Binder design against a Salimicrobium tail assembly chaperone

The target was a tail assembly chaperone from Salimicrobium, possibly a single domain of it.

Target sequence: MAIYLTIKDEEIEGKGSFKAVYHADEHYSIKDEKGNKQAEGIAVIYEGILRKDPVALVHLWDCLLAGKNKRPNKSTIEDALAEASNDGEDFEPLFQDGVQILEGSGFFKEKVTEMWNQMEQAKEFMKDEDKAMVDMQYKQLNEARKELNRQKK

The starting binder was an 89-residue miniprotein: MNLKKKSDEEIIELLKSLIKKAKDKGHDIVKIFNKFIDNKDDEDYEIDKEDFMELIKNLGLLGAIIFIIAIYHLSKKAPKKAKKILKKL

This is the structural model for those sequences.
Amino acid sequence: MAIYLTIKDEEIEGKGSFKAVYHADEHYSIKDEKGNKQAEGIAVIYEGILRKDPVALVHLWDCLLAGKNKRPNKSTIEDALAEASNDGEDFEPLFQDGVQILEGSGFFKEKVTEMWNQMEQAKEFMKDEDKAMVDMQYKQLNEARKELNRQKK
Amino acid sequence: MNLKKKSDEEIIELLKSLIKKAKDKGHDIVKIFNKFIDNKDDEDYEIDKEDFMELIKNLGLLGAIIFIIAIYHLSKKAPKKAKKILKKL
């Protein structure tokens, strides 16, 4: 499974890989001072995609391209995403691609599923009002997930 | 995310890391930490909706959840150490 982005007039393939996961954990995970992960980098990126945050698209592609020999820098990825979105007018297809690769790749799908499970399990450590706020956020994220999957081409 | 196995010092360092990450992005979430510590003796205290949404905006939902659970744990187990973090922030 792969998604594509035009970078400097070339169509560049983005795929799941170990390097993508390692890069996500190095740069985009939630870690303590000793470097131990508290939240997976892929999970953090996936939440951002569901919130339709364009910065999450930059982070996703930064990870997908981690193993390339001529790896574009973040500034180049930002410019490519600006172009692909018609200067920010429409990010929707890019978010749809993001959900597709994150949910469909064997390198990412289990980490994505674990994110949903961890949100549900986190409520065991929370009080009633905090649980209700997590439930509301979970519902909003799940609605975004369904919308982005329903509109795929 | 198993905070029960972490020492008080490890939880403090996790909270410092999250606060620093938000501050590096220009967001100051220390006020939310202060409210929690000011109410440490109230076993029914919960973070209000406005502050929870501010944590989500600054840290994402996963970061906000980790922050809240760590504060609940620290405020019950090491409230004096928590106040020392405030003086350094």
């Amino acid at each position: 499974m792969a998604i594509y982005l035009t970078i400097k007039d070339e169509e560049i393939e983005g795929k799941g890989s170990f390097k993508a996961v390692y890069h996500a954990d190095e740069h985009y995970s939630i870690k303590d001072e000793k470097g131990n992960k508290q939240a997976e980098g892929i999970a953090v990126i996936y939440e951002g995609i569901l919130r339709k945050d364009p910065v999450a698209l930059v982070h996703l592609w930064d990870c997908l391209l981690a193993g390339k020999n001529k790896r574009p820098n973040k500034s180049t990825i930002e410019d490519a995403l600006a172009e692909a979105s018609n200067d920010g007018e429409d990010f929707e297809p890019l978010f749809q691609d993001g959900v597709q690769i994150l949910e469909g790749s064997g390198f990412f799908k289990e980490k994505v599923t674990e994110m949903w499970n961890q949100m549900e399990q986190a409520k065991e450590f929370m009080k009633d009002e905090d649980k209700a706020m997590v439930d509301m956020q979970y519902k909003q994220l799940n609605e975004a997930r369904k919308e982005l999957n329903r509109q795929k081409k | 995310m198993n905070l029960k196995k972490k020492s008080d010092e490890e939880i403090i360092e996790l909270l410092k890391s999250l606060i620093k990450k938000a501050k590096d992005k220009g967001h100051d979430i220390v006020k939310i930490f202060n409210k929690f510590i000011d109410n440490k003796d109230d076993e029914d205290y919960e973070i209000d909706k406005e502050d929870f949404m501010e944590l989500i905006k600054n840290l994402g939902l996963l970061g906000a959840i980790i922050f809240i659970i760590a504060i609940y744990h620290l405020s019950k187990k090491a409230p004096k150490k928590a106040k020392k973090i405030l003086k350094k922030l």

The site on the target combined a polar loop around D32 and E33, a helix carrying A43, V44 and E47, and a stretch from M115 to L141 that mixed hydrophobic and charged residues. All structures and changes in binding were computational predictions, not measurements. Each design was compared with the best so far, called the reference, and every swap was in the binder.

The first design, E9D, shortened a helix 1 residue with no lasting target contact. The modelled interface was essentially unchanged. D9 also stayed clear of the target, and the swap was not kept.

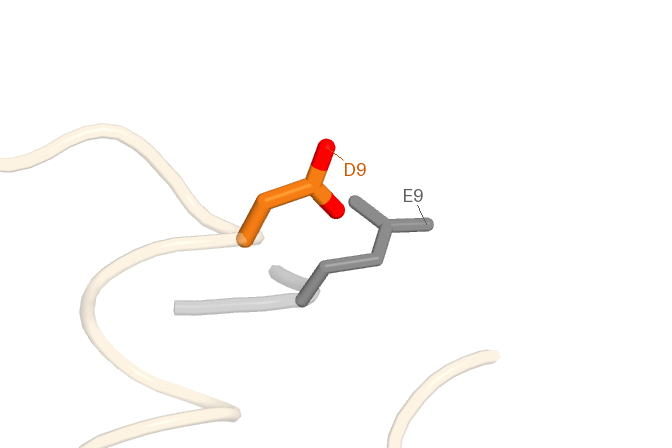
E9D, with no target residue near enough to draw; close-ups show old side chains in gray, new ones in orange and target residues in blue. These views use one predicted model apiece and draw its polar contacts as dashes; a bond that most other predictions lack is treated as absent in the text.

D44E lengthened a loop residue that grazed target K127. It scored about level with the reference and was set aside. E44 made the same marginal contact, suggesting that its length mattered little.

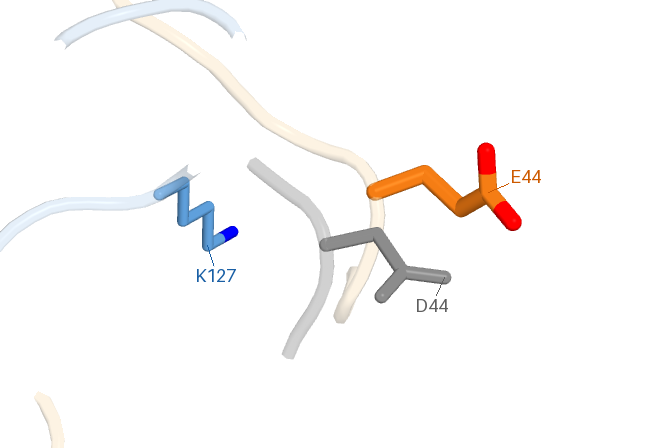
D44E beside target K127.

I47V trimmed a loop residue that brushed target D130 and M133. This design was superior by the score and became the reference. V47 only skimmed D130, but binder F52 now met that residue and binder M53 reached target M133. The smaller side chain may have let helix 3 settle closer.

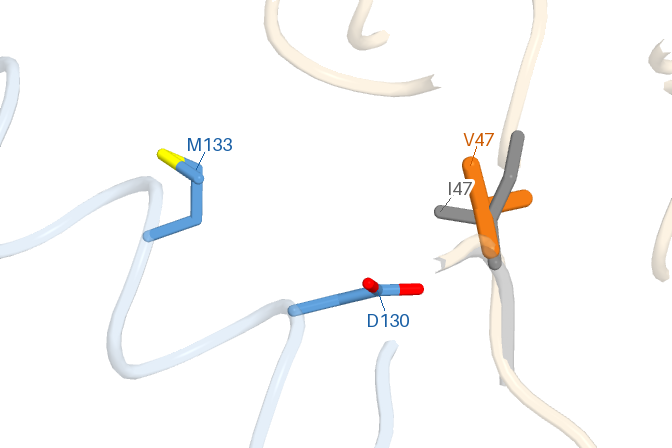
I47V near target D130 and M133.

The next design combined E46H, M53F and I69D. E46 had touched target K127 and hydrogen-bonded to the backbone of E129 and D130, close to their negative charges. M53 had rested on target M133, and I69 on A122 and F125. The modelled interface deteriorated, and the swaps were dropped. H46 touched only target E129, while F53 and D69 lost steady contact. An acid facing a hydrophobic patch was a plausible culprit, though no swap was isolated.

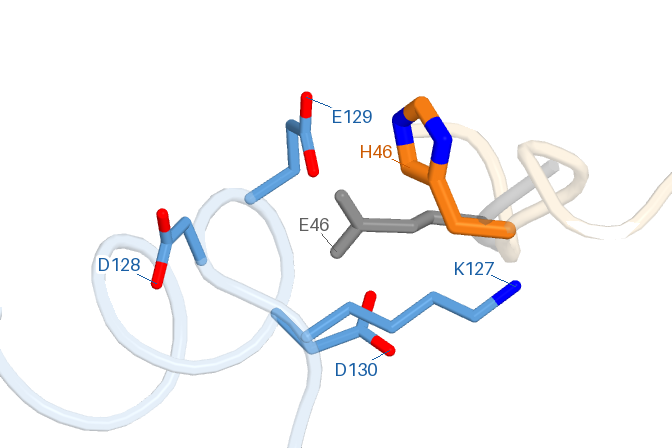
E46H with target K127, D128, E129 and D130.

I65R replaced a helix 4 residue nestled among target M119, A122, M126 and V134. It was expected to reduce affinity sharply and was discarded. The binder could no longer be placed reliably, probably because this nonpolar pocket could not accommodate a long, charged side chain.

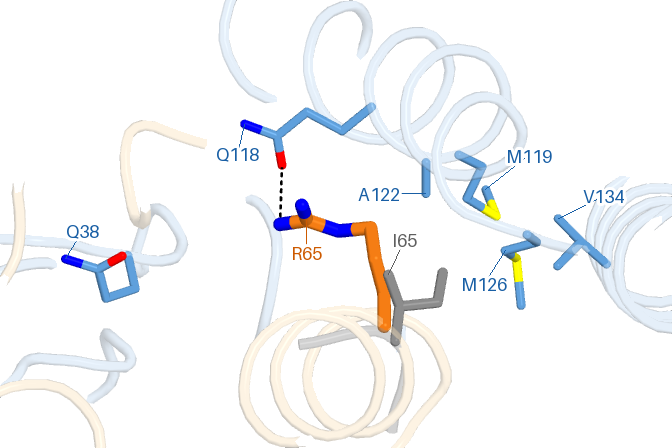
I65R amid target residues including M119, A122, M126 and V134.

E46S, on its own, removed the glutamate lying against target K127, E129 and D130. The score hardly moved, and the reference stood. S46 only grazed E129 and D130, so relief from charge repulsion may have been offset by the lost hydrogen bonds.

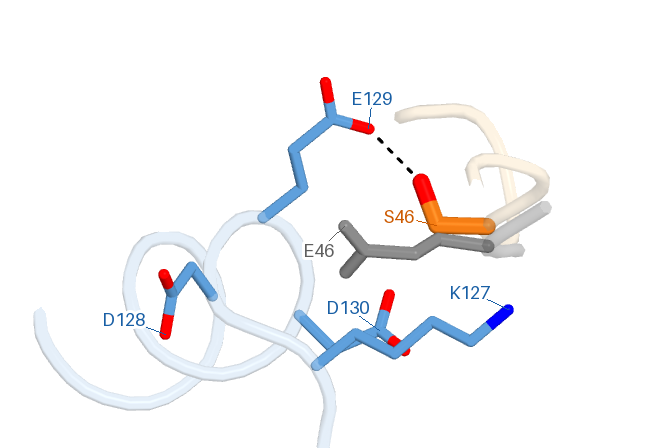
E46S beside the target segment from K127 to D130.

In helix 1, E13S replaced an acid pressed against another acid, target E33. The modelled interface improved, and the swap was carried forward. S13 hydrogen-bonded to the E33 backbone, while binder K16 and S17 gained contacts with target E33 and D32, respectively. Removing the repulsion likely let the helix approach the loop.

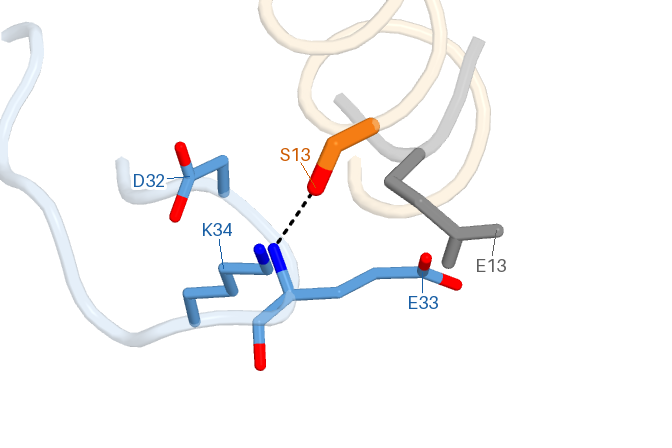
E13S facing target D32, E33 and K34.

S13N then exchanged that hydrogen-bonding serine for a larger neutral residue. The result was inferior by the score, so serine stayed. N13 touched target E33 without the backbone bond, and the new contacts of binder K16 and S17 disappeared. Size and geometry apparently mattered as well as charge.

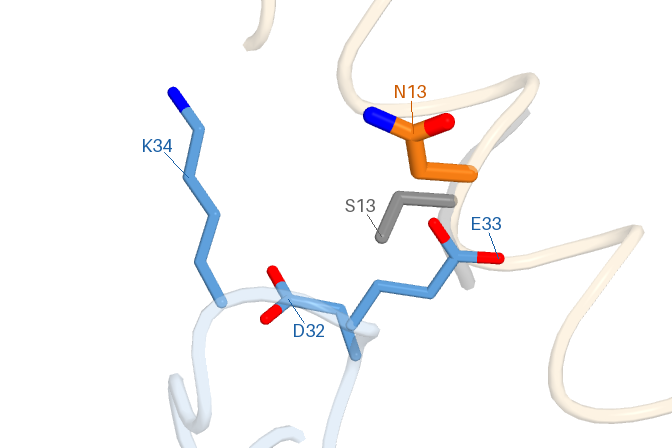
S13N against target D32, E33 and K34.

I69L reshaped the helix 4 side chain lying on target A122 and F125. It was expected to enhance affinity and joined the reference. L69 met target F125 and M126, while binder I62's predecessor L62 reached target M119, binder I65 reached A122, and binder K6 hydrogen-bonded to Q38. Leucine's branching may have seated the helix better while preserving its hydrophobic face.

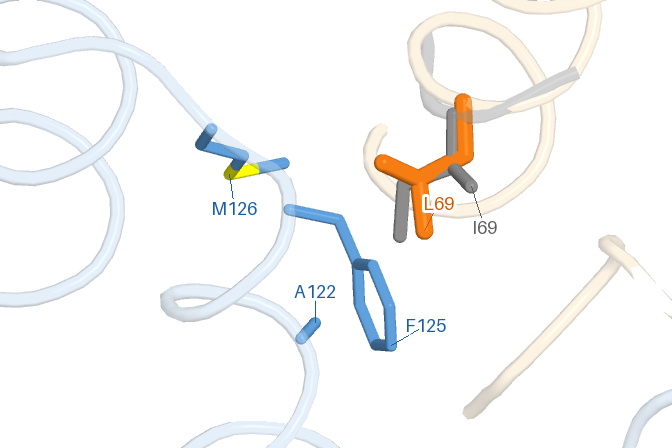
I69L with target A122, F125 and M126.

L62A cut back a side chain that fitted against target A43, V44, M115 and M119. The modelled interface deteriorated severely, and leucine was retained. A62 preserved the backbone hydrogen bond to target E47 but lost all that packing, presumably leaving a hydrophobic pocket empty.

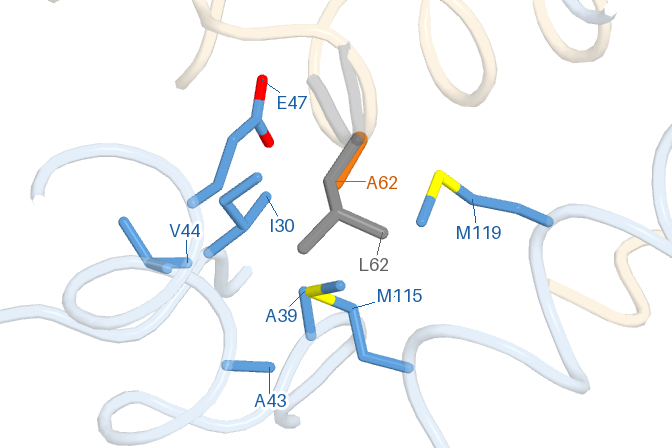
L62A among target residues including A43, V44, E47, M115 and M119.

N2D, L14Y and I56P came together. N2 had touched target F125, L14 had lain against D32 and Q38, and I56 against M133 and Q137. The design was far inferior by the score and was abandoned. No dependable binding arrangement emerged. Proline may have disrupted helix 3, or tyrosine crowded the target loop, but their effects could not be separated from each other or from N2D.

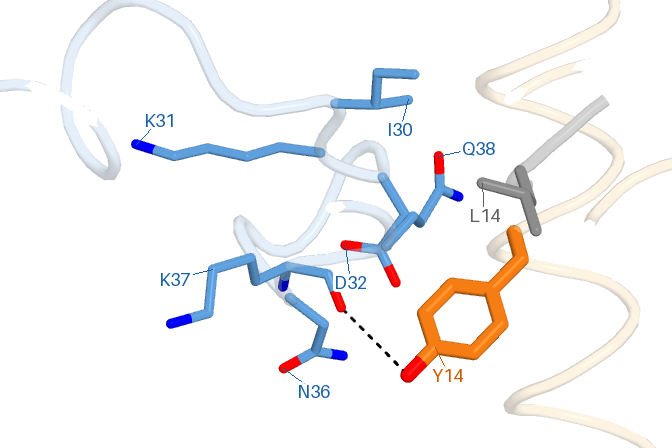
L14Y near target residues including D32 and Q38.

Another design joined K16M, E46S and L62I. K16 had touched target E33, E46 the K127 to D130 segment, and L62 the pocket around A43 and M115. The modelled interface improved, and all three swaps entered the reference. M16 kept the E33 contact, and S46 hydrogen-bonded to target E129. I62 held target A43, M115 and M119 and the E47 backbone bond, trading packing against V44 for E47. Binder K20 also reached target E33. E46S alone had been neutral in an earlier reference, and no single swap could be credited.

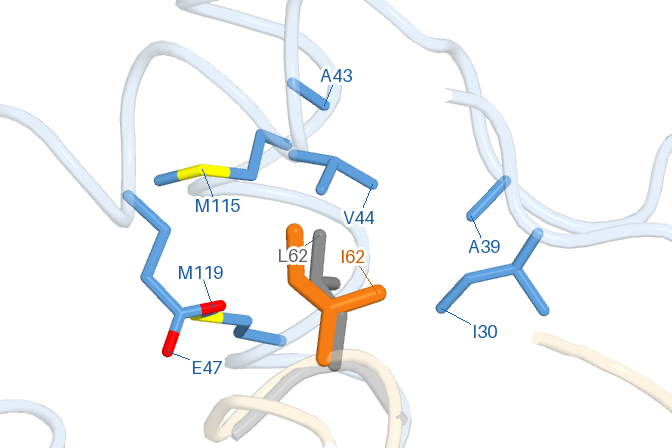
L62I with target residues including A43, V44, E47, M115 and M119.

G63W put a large ring where helix 4 had just skimmed target I30. It was expected to reduce affinity greatly and was rejected. W63 contacted target I30, Q38 and A39, but binder M1 lost target Q118 and M119, and binder L14 lost D32. The ring probably wedged the surfaces apart despite its added contacts.

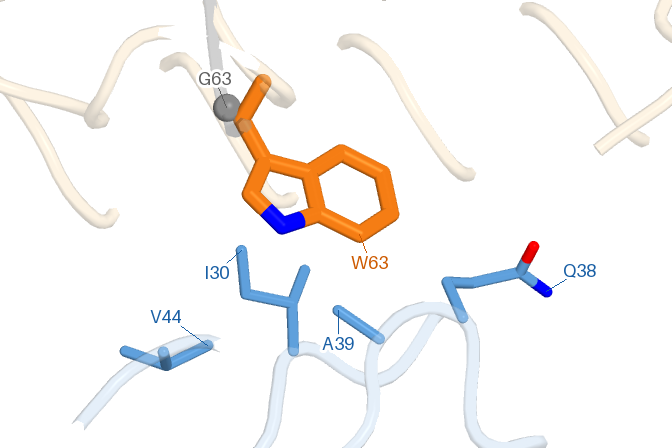
W63, from the G63W swap, beside target I30, Q38, A39 and V44.

L14I altered the branching of a residue resting on target D32 and Q38. By the score it was comparable to the reference, which was kept. I14 retained only Q38, while binder S17 gained a backbone hydrogen bond to target E33, perhaps in compensation.

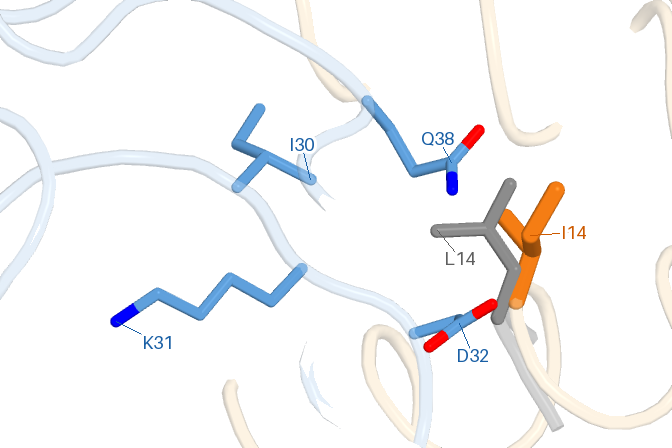
L14I near target I30, K31, D32 and Q38.

I56L changed a helix 3 residue touching target Q137. Expected affinity stayed about the same, and the swap was not adopted. L56 kept that contact, suggesting that either isomer suited the position.

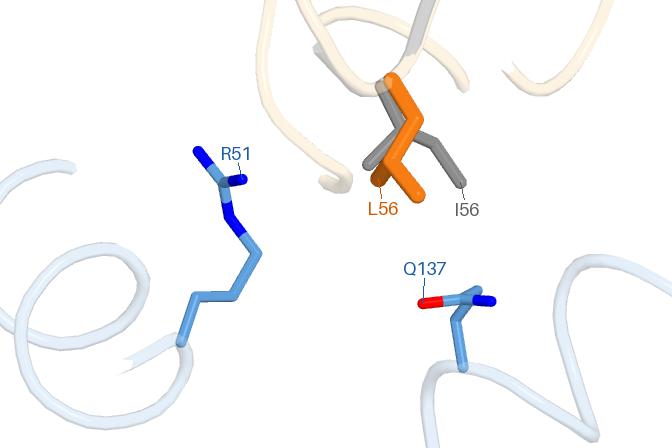
I56L with target R51 and Q137.

S13D, I62L and L69I were made together. S13 had bonded to the backbone of target E33, I62 had filled the pocket by A43, M115 and M119, and L69 had touched F125. This design was markedly inferior by the score and was not kept. D13 placed negative charge near target E33, from which binder M16 and K20 withdrew. L62 lacked the M119 contact, while I69 touched target A122, F125 and M126. Renewed repulsion and the reversal of I69L both fitted earlier results, but their shares were unknown.

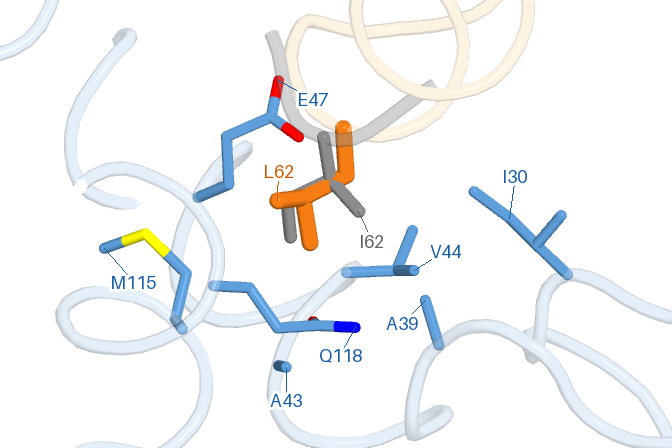
I62L among target residues including A43, V44, E47 and M115.

The best design overall came from the K16M, E46S and L62I combination and also carried E13S, I47V and I69L. It was far superior to the start by the score, with a confidently predicted interface.

Final sequence: MNLKKKSDEEIISLLMSLIKKAKDKGHDIVKIFNKFIDNKDDEDYSVDKEDFMELIKNLGLIGAIIFILAIYHLSKKAPKKAKKILKKL

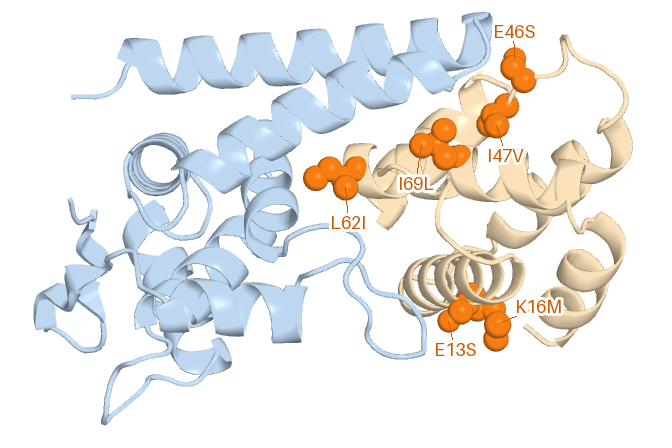
The final complex, with the target in pale blue, the binder in pale orange and side chains differing from the start as orange spheres.

The predictions favored a hydrophobic face on binder helix 4: leucine or isoleucine at 62 for the target's A43, M115 and M119 pocket, isoleucine at 65 against target V134, and leucine at 69 against target F125. They also favored serine at binder 13, bonding to the backbone of target E33, and valine at binder 47 near target D130. Binder positions 14 and 56 tolerated either leucine or isoleucine, and position 46 accepted serine. The changes to avoid, by these predictions, were shrinking 62 to alanine, adding bulk at 63, burying charge at 65, and placing an acid or asparagine at 13. An acid at 69 and proline in helix 3 were also suspect, though each was tried only alongside other swaps.